Engineer: The target is an AAA ATPase from Bacillota, possibly a single domain of it: MRYSIQGLTLEETADYCTSRLKIAGCMNEVFTPSALTAIHTITGGILRSINNIAIASLMYSTVRKMQVVDEETVYQANIETGI

The starting antibody Fv, numbered sequentially along each chain, is: VH: EVQLQESGPSLVKPSQTLSLTCSVTGDTSRNYYESWIRKFPGNKLEYMGYILKNGGTTYHPSLKSRISITRDTSKNQYYLQLNSVTTEDTATYYCASGTTSVWGAGTTVTVSS VL: DIVLTQSPATLSVTPGDSVSLSCRASQSVYRILHWYQQKSHESPRLLIKYSSQSMSGIPSRFSGSGSGTDFTLSINSVETEDFGMYFCQQRFADPYTFGGGTKLEIK

Predicted structure:
């Protein structure tokens, strides 16, 4: 990134991830507060990275048959994908 | 499999900075973050915070003004600094790998004049 | 902060007894609740993650159940090696918090 002054804040990251679930039609899945914190801490609020990690985390939670995406799911998805 | 070991002083005077080192060995390829936890006299556990491989940190709100967690990736070492300690900071301090849920053996720190 | 209340504080039993340890959360943590054992002179050991998923190498006499706010760790036929402290932990929201612990001791 040649120019990137600021990424999304934690609150903006949370709002983005919630909107992403609705667009994807995942009405029964949620990111836990700790997952949203993890996503923001990993990505620094950079939107492309948020999108990539959020998608990978949702796919990983489906494999694990979990009701929610938690911080461990985010970390595991990040490790497995190298994002 | 990772192994963690804490090291540092066992006695610190009030108002000083507590500095501890966590040395990590073994296969760290799946260790995405390292955390610090302390156990007070009376068996109360407190999660103090963690640091990610990318350097991002999250701290317990009650400690945020005086805690610092840092790392040296070339040495596989992680560091806890706790400023302005009081006798209430007397505890056993543990480091732990978040992704493997492996804990170090712990190091007891007494804060006393 | 999410408060985890463990009961009883102390549980005195004879080896061979079956017991249940309770952990209640001040708000729903879904299934993001974990159980640790700490014996004397040892660091905590993760027994059960996500309420009911046993870690590798944990004896089958340990099991966990519950979701939302009410969680139980069960030990069928307590052995002498099981005596010690048991803590629940939530990782649903920062700061992560532990319960006050249950001491399992010989009667």
């Amino acid at each position: 990134m040649r120019y990137s002054i600021q990424g999304l804040t934690l609150e903006e990251t949370a709002d983005y991830c919630t909107s992403r679930l609705k667009i994807a039609g995942c009405m029964n899945e949620v990111f836990t507060p700790s997952a949203l914190t993890a996503i923001h801490t990993i990505t620094g609020g950079i939107l492309r990275s948020i999108n990539n990690i959020a998608i990978a985390s949702l796919m990983y939670s489906t494999v694990r048959k979990m009701q929610v995406v938690d911080e461990e799911t985010v970390y595991q998805a990040n490790i497995e994908t190298g994002i | 499999e990772v192994q963690l070991q804490e090291s540092g002083p066992s006695l610190v005077k009030p108002s000083q900075t507590l500095s501890l080192t966590c040395s990590v060995t073994g296969d760290t390829s799946r260790n995405y973050y390292e955390s610090w936890i302390r156990k007070f006299p009376g068996n109360k556990l407190e999660y103090m915070g963690y640091i990610l491989k990318n350097g991002g940190t999250t701290y317990h709100p009650s400690l945020k003004s005086r805690i610092s967690i840092t790392r040296d990736t070339s040495k596989n070492q992680y560091y806890l600094q706790l400023n302005s300690v009081t006798t209430e900071d007397t505890a056993t301090y543990y480091c732990a790998s978040g992704t493997t849920s492996v804990w170090g053996a712990g190091t007891t720190v007494t804060v006393s004049s | 902060d999410i408060v985890l209340t463990q009961s009883p504080a102390t549980l005195s039993v004879t080896p061979g007894d079956s017991v249940s340890l309770s952990c209640r959360a001040s708000q729903s943590v879904y299934r993001i609740l974990h159980w640790y054992q700490q014996k004397s002179h040892e660091s905590p050991r993760l027994l059960i993650k996500y309420s009911s998923q046993s870690m590798s190498g944990i004896p089958s006499r340990f099991s966990g159940s519950g979701s939302g706010t009410d969680f139980t760790l069960s030990i069928n036929s307590v052995e002498t090696e099981d005596f010690g402290m048991y803590f629940c932990q939530q990782r649903f929201a920062d700061p992560y918090t532990f319960g006050g612990g249950t001491k399992l001791e010989i009667k």

Analyst: Every structure and binding outcome here is computed rather than measured.

Engineer: What does VL F92Y do in the first round?

Analyst: It is predicted to improve binding, and becomes the parent sequence. This CDR-L3 residue keeps its contacts with target T32 and P33 and its backbone hydrogen bonds to S34. Tyrosine also hydrogen-bonds to target E29, so the added hydroxyl probably explains the gain.

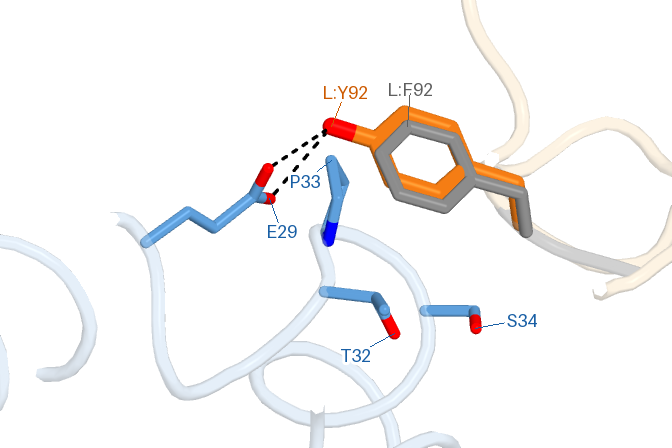
VL F92Y beside target E29, T32, P33 and S34, with the old side chain gray, the new orange and the target blue. Each close-up shows one of several predicted models, with close polar atoms joined by dashes; the text goes by what most predictions agree on, which may be fewer bonds.

Engineer: And next door, VL R91G?

Analyst: That is predicted to impair binding severely, so arginine stays. It forms a salt bridge with target E71 and a backbone hydrogen bond to S34. With glycine, no reliable bound arrangement emerges; losing the positive charge or loosening the loop could be responsible.

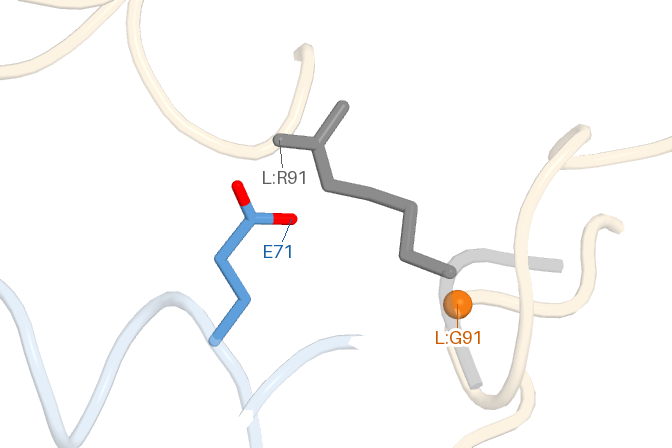
VL R91G with target E71.

Engineer: How about VH L52Y + VL Y30I?

Analyst: The pair is predicted to be harmless, but no better, and is not kept. In CDR-H2, tyrosine retains target I42 and Y75, trading contact with T41 for a hydrogen bond to N78. In CDR-L1, isoleucine still rests against target V68 but loses the hydrogen bond to E29.

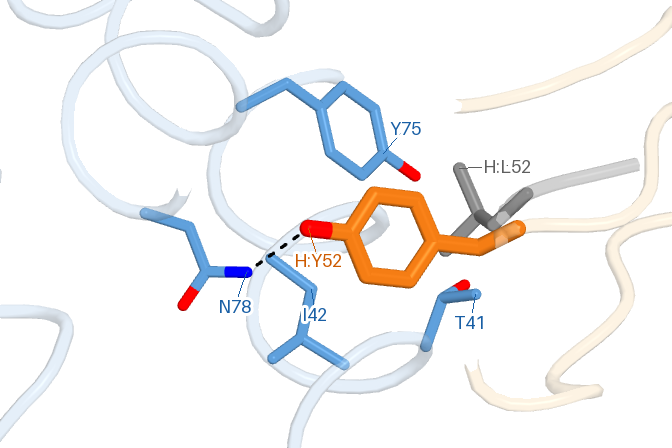
VH L52Y among target T41, I42, Y75 and N78.

Engineer: What comes of VH Y50H + T57E?

Analyst: Predicted binding is essentially unchanged, and the parent sequence stands. Histidine hydrogen-bonds to target E71 as well as Y75, while VH position 57 only grazes target T41 either way. VL R91 loses its salt bridge to E71, suggesting that this particular bond can be spared here.

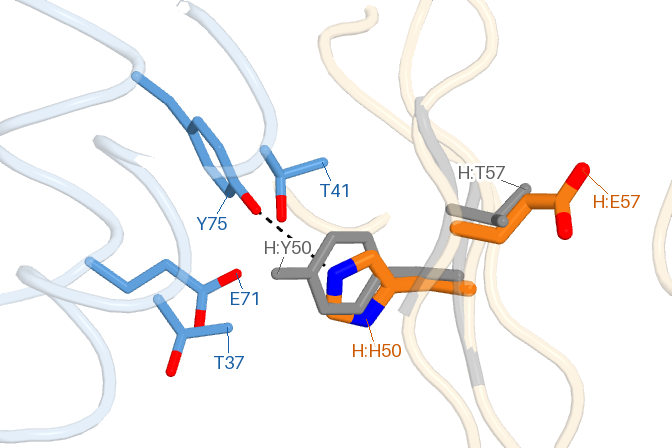
VH Y50H + T57E with target T37, T41, E71 and Y75.

Engineer: Suppose we take VL I32F + Y92K?

Analyst: Those are predicted to be very harmful, and both are dropped. In the parent sequence, VL I32 nestles against target T32 and D70, and VL Y92 covers target E29, T32 and P33. The variant has no dependable pose. Crowding by phenylalanine or loss of the tyrosine ring might be the cause.

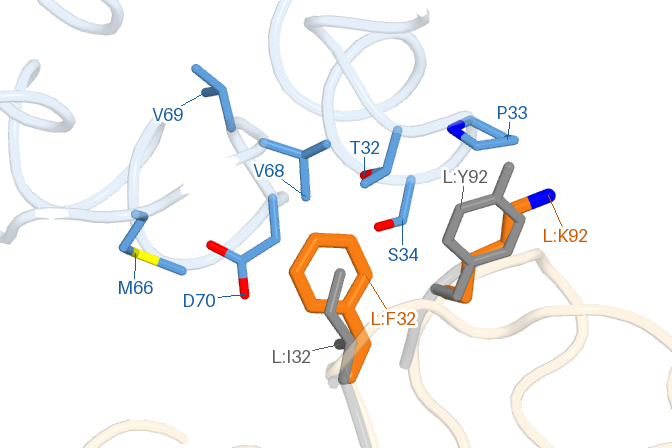
VL I32F + Y92K laid onto the earlier pose, with target T32, P33, S34, M66, V68, V69 and D70.

Engineer: Where does VH N54E + VL A93N lead?

Analyst: It is predicted to impair binding, so neither is adopted. VH N54 hydrogen-bonds to the backbone of target I42, whereas glutamate merely brushes N78. VL position 93 touches target P33 before and after. The lost bond is a possible cause, but the two changes cannot be separated.

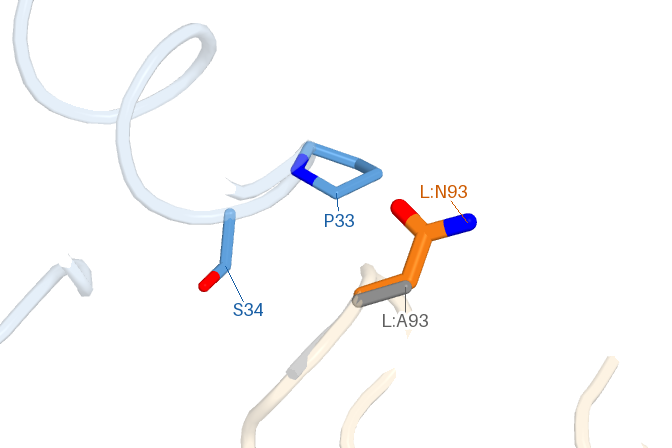
VL A93N beside target P33 and S34.

Engineer: What about VL Y30S alone?

Analyst: It is predicted to be harmless, with no gain, and tyrosine remains. Serine gives up the hydrogen bond to target E29 and most of the contact with V68, so the ring here apparently contributes little.

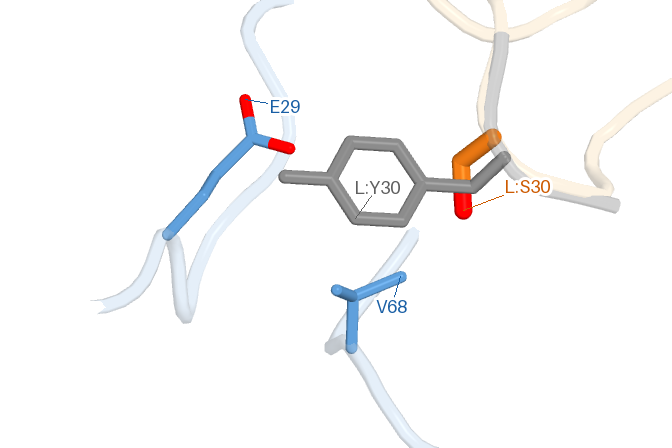
VL Y30S with target E29 and V68.

Engineer: And VH Y33R + VL Y30R?

Analyst: Together they are predicted to improve binding, and both enter the parent sequence. VH R33, in CDR-H1, still lies against target Y75 and adds a salt bridge to E71. VL R30 keeps target V68 and turns the hydrogen bond with E29 into a salt bridge. Pairing with acidic residues probably helps, though each arginine's share is unknown.

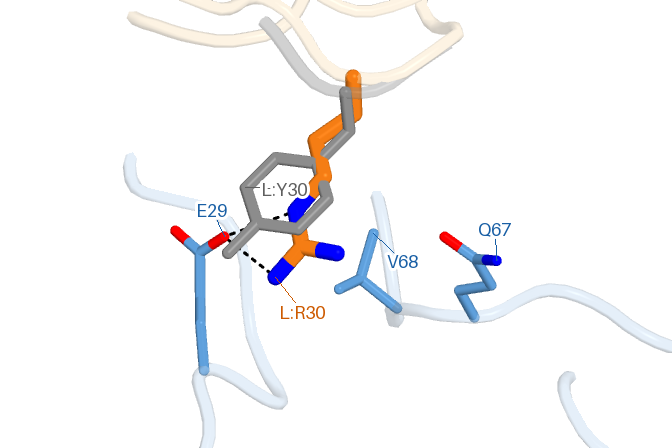
VL Y30R near target E29, Q67 and V68.

Engineer: How does VL Y92T + Y96F fare?

Analyst: This pair is predicted to be harmful and is set aside. Threonine preserves the backbone bonds to target S34 but loses E29, T32 and P33. Phenylalanine, lacking a hydroxyl, touches target E71 without hydrogen-bonding to it. VL R30 also loses its salt bridge, so several losses may add up.

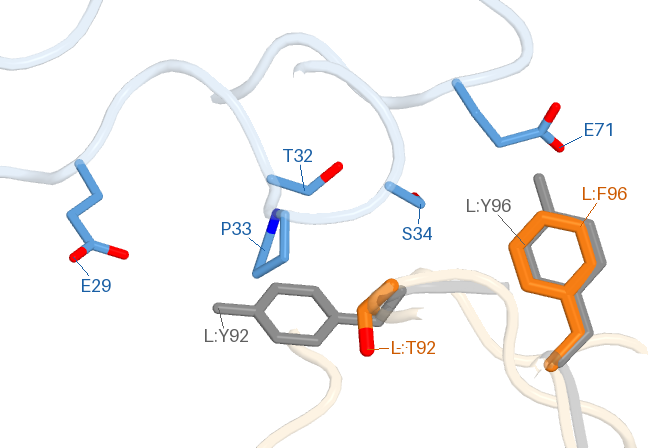
VL Y92T + Y96F with target E29, T32, P33, S34 and E71.

Engineer: What happens with VH L52F + N54D?

Analyst: Predicted binding holds about level, and the parent sequence is retained. Phenylalanine contacts target I42 and Y75 but not T41, and aspartate makes no lasting contact. The bond from VH N54 to target I42 therefore looks dispensable, which weakens it as the explanation for VH N54E + VL A93N.

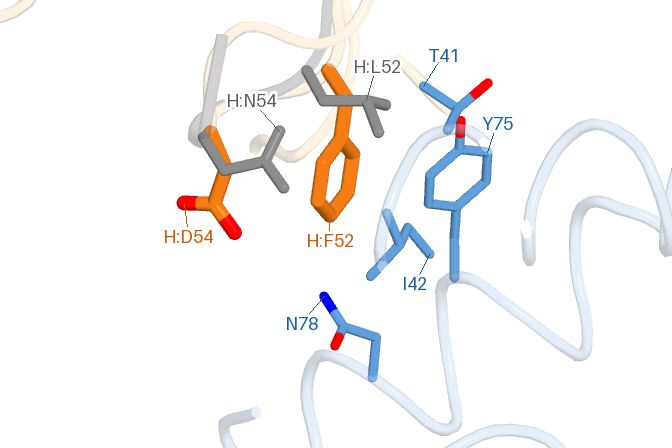
VH L52F + N54D near target T41, I42, Y75 and N78.

Engineer: Does VL Y50R + A93S make a difference?

Analyst: It is predicted to be helpful, and both changes carry forward. In CDR-L2, tyrosine touches target M66 and hydrogen-bonds to D70. Arginine keeps M66, forms salt bridges with D70 and E72, and hydrogen-bonds to T73. VL K49, in the framework, also pairs with target E72. Serine simply maintains contact with target P33, so charge matching is the likelier, though unisolated, cause.

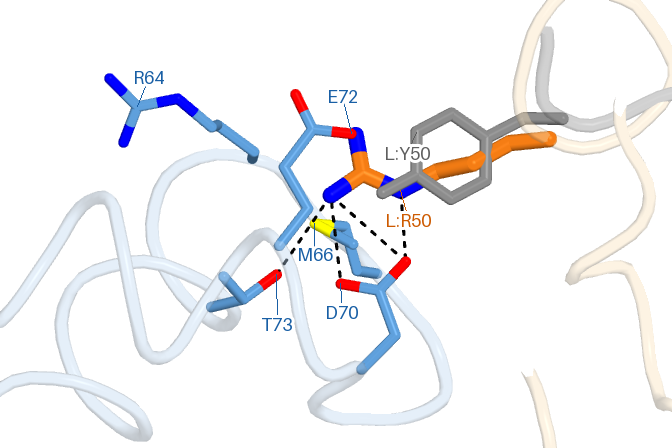
VL Y50R with target R64, M66, D70, E72 and T73.

Engineer: What of VH Y32F + VL R91E + VL Y92H?

Analyst: The trio is predicted to impair binding greatly and is discarded. VL E91 keeps the backbone bond to target S34 but puts negative charge near E71, where repulsion is plausible. Histidine loses target E29, and VH position 32 shifts from target Y75 and I79 to E71, E72 and Y75. No single change can be blamed.

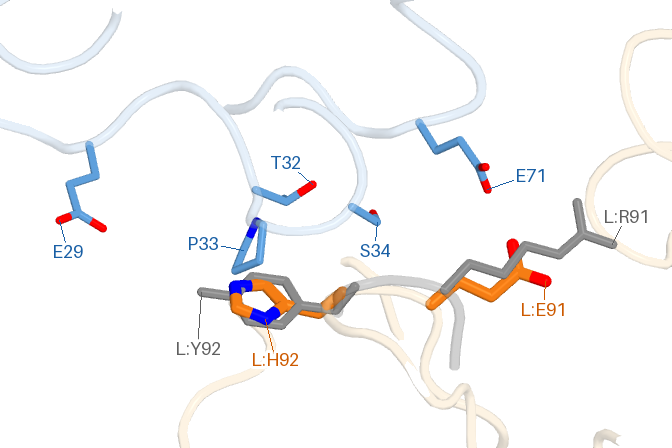
VL R91E + Y92H with target E29, T32, P33, S34 and E71.

Engineer: And VH L52F + G56T?

Analyst: These are predicted to be neutral, and are not taken up. Phenylalanine touches target T41, I42 and Y75, just as leucine does. Threonine settles against T41 more fully than glycine, but VH N54 and T58 lose their hydrogen bonds, perhaps offsetting that.

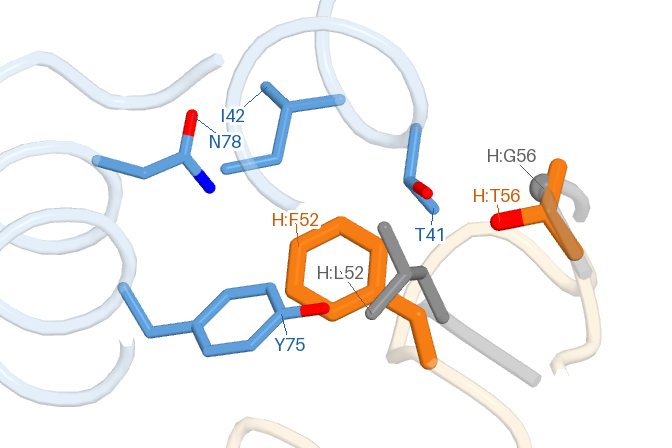
VH L52F + G56T beside target T41, I42, Y75 and N78.

Engineer: What does VL R30T + R50K give?

Analyst: It is predicted to impair binding, so both arginines stay. Threonine forfeits the salt bridge to target E29. Lysine still pairs with target D70 and E72 but loses M66 and T73. Either the missing charge at VL position 30 or arginine's broader contacts at position 50 could matter.

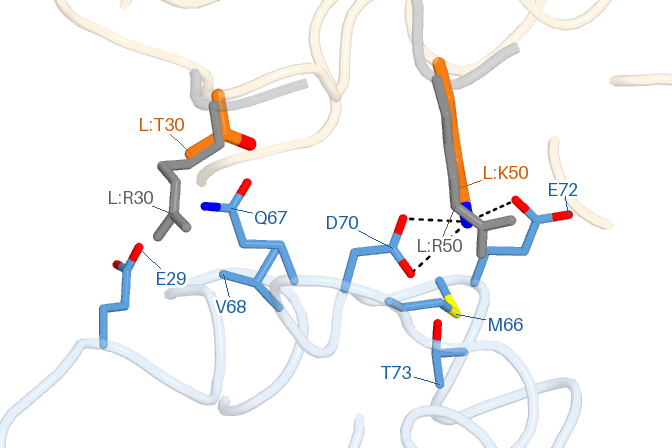
VL R30T + R50K with target E29, M66, Q67, V68, D70, E72 and T73.

Engineer: How about VH L52F + VL R31N + VL R91K?

Analyst: This round is predicted to improve binding, and all three join the parent sequence. Phenylalanine adds target A38 to T41, I42 and Y75, while the backbones of VH R30 and Y32 gain hydrogen bonds to Y75. Lysine keeps the positive charge and the backbone bond to target S34. Asparagine just skims target Q67, where arginine has no stable contact. VH L52F brings no gain in its earlier pairings, so the benefit may depend on the combination.

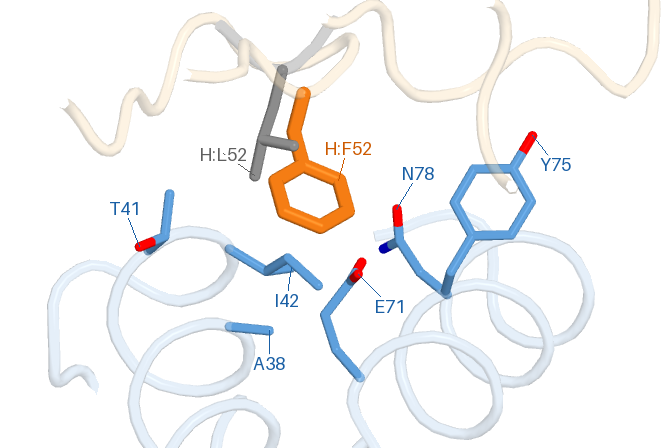
VH L52F among target A38, T41, I42, E71, Y75 and N78.

Engineer: What is the effect of VH R30W + T57Q?

Analyst: They are predicted to be harmless without helping, and are left out. Tryptophan keeps the backbone bond to target Y75 but loses I79. Glutamine, like threonine, hardly reaches target T41.

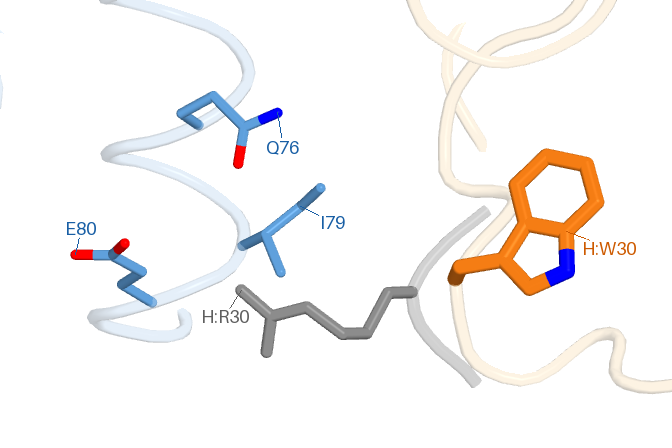
VH R30W near target Q76, I79 and E80.

Engineer: And VH R30H + Y32R?

Analyst: Predicted binding barely moves, so the parent sequence stays. Both positions keep their backbone bonds to target Y75 and their contact with I79, although VH position 32 loses target N78. Backbone bonds need no particular side chain, which may explain the tolerance.

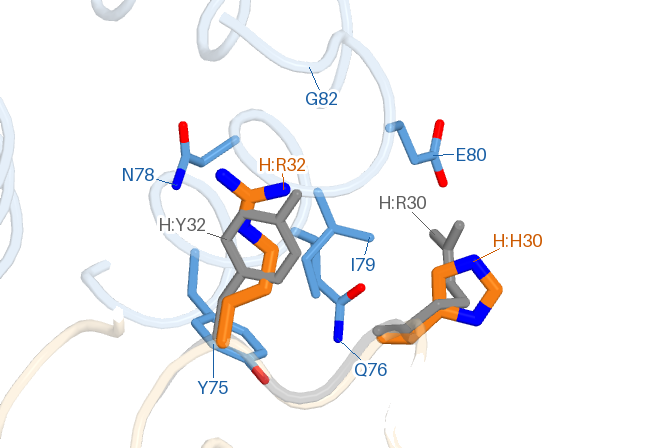
VH R30H + Y32R with target Y75, Q76, N78, I79, E80 and G82.

Engineer: Which design is best overall?

Analyst: The one carrying VH Y33R + L52F and VL Y30R + R31N + Y50R + R91K + F92Y + A93S. It is predicted to bind far better than the start, with a confidently modelled interface: VH: EVQLQESGPSLVKPSQTLSLTCSVTGDTSRNYRESWIRKFPGNKLEYMGYIFKNGGTTYHPSLKSRISITRDTSKNQYYLQLNSVTTEDTATYYCASGTTSVWGAGTTVTVSS VL: DIVLTQSPATLSVTPGDSVSLSCRASQSVRNILHWYQQKSHESPRLLIKRSSQSMSGIPSRFSGSGSGTDFTLSINSVETEDFGMYFCQQKYSDPYTFGGGTKLEIK

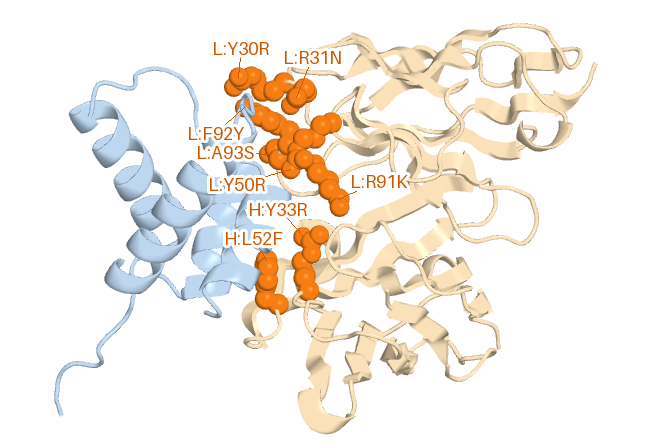
The final complex, with the target pale blue, the binder pale orange and side chains that differ from the start as orange spheres.

Engineer: So what does this target want from a binder?

Analyst: The predictions favor positive side chains facing its acidic residues: arginine at VL 30 for target E29, at VL 50 for D70 and E72, and at VH 33 for E71, plus lysine or arginine at VL 91. They favor tyrosine at VL 92, covering target T32 and P33 and bonding to E29 while its backbone holds S34, and tyrosine at VL 96 for E71. VH 52 suits a hydrophobic or aromatic residue against target I42 and Y75, while VH 30 and 57 appear tolerant.

They disfavor glycine at VL 91. With less certainty, since these changes come in combinations, they also disfavor an acid there, replacing VL Y92, enlarging VL I32, and swapping out the arginines at VL 30 and 50.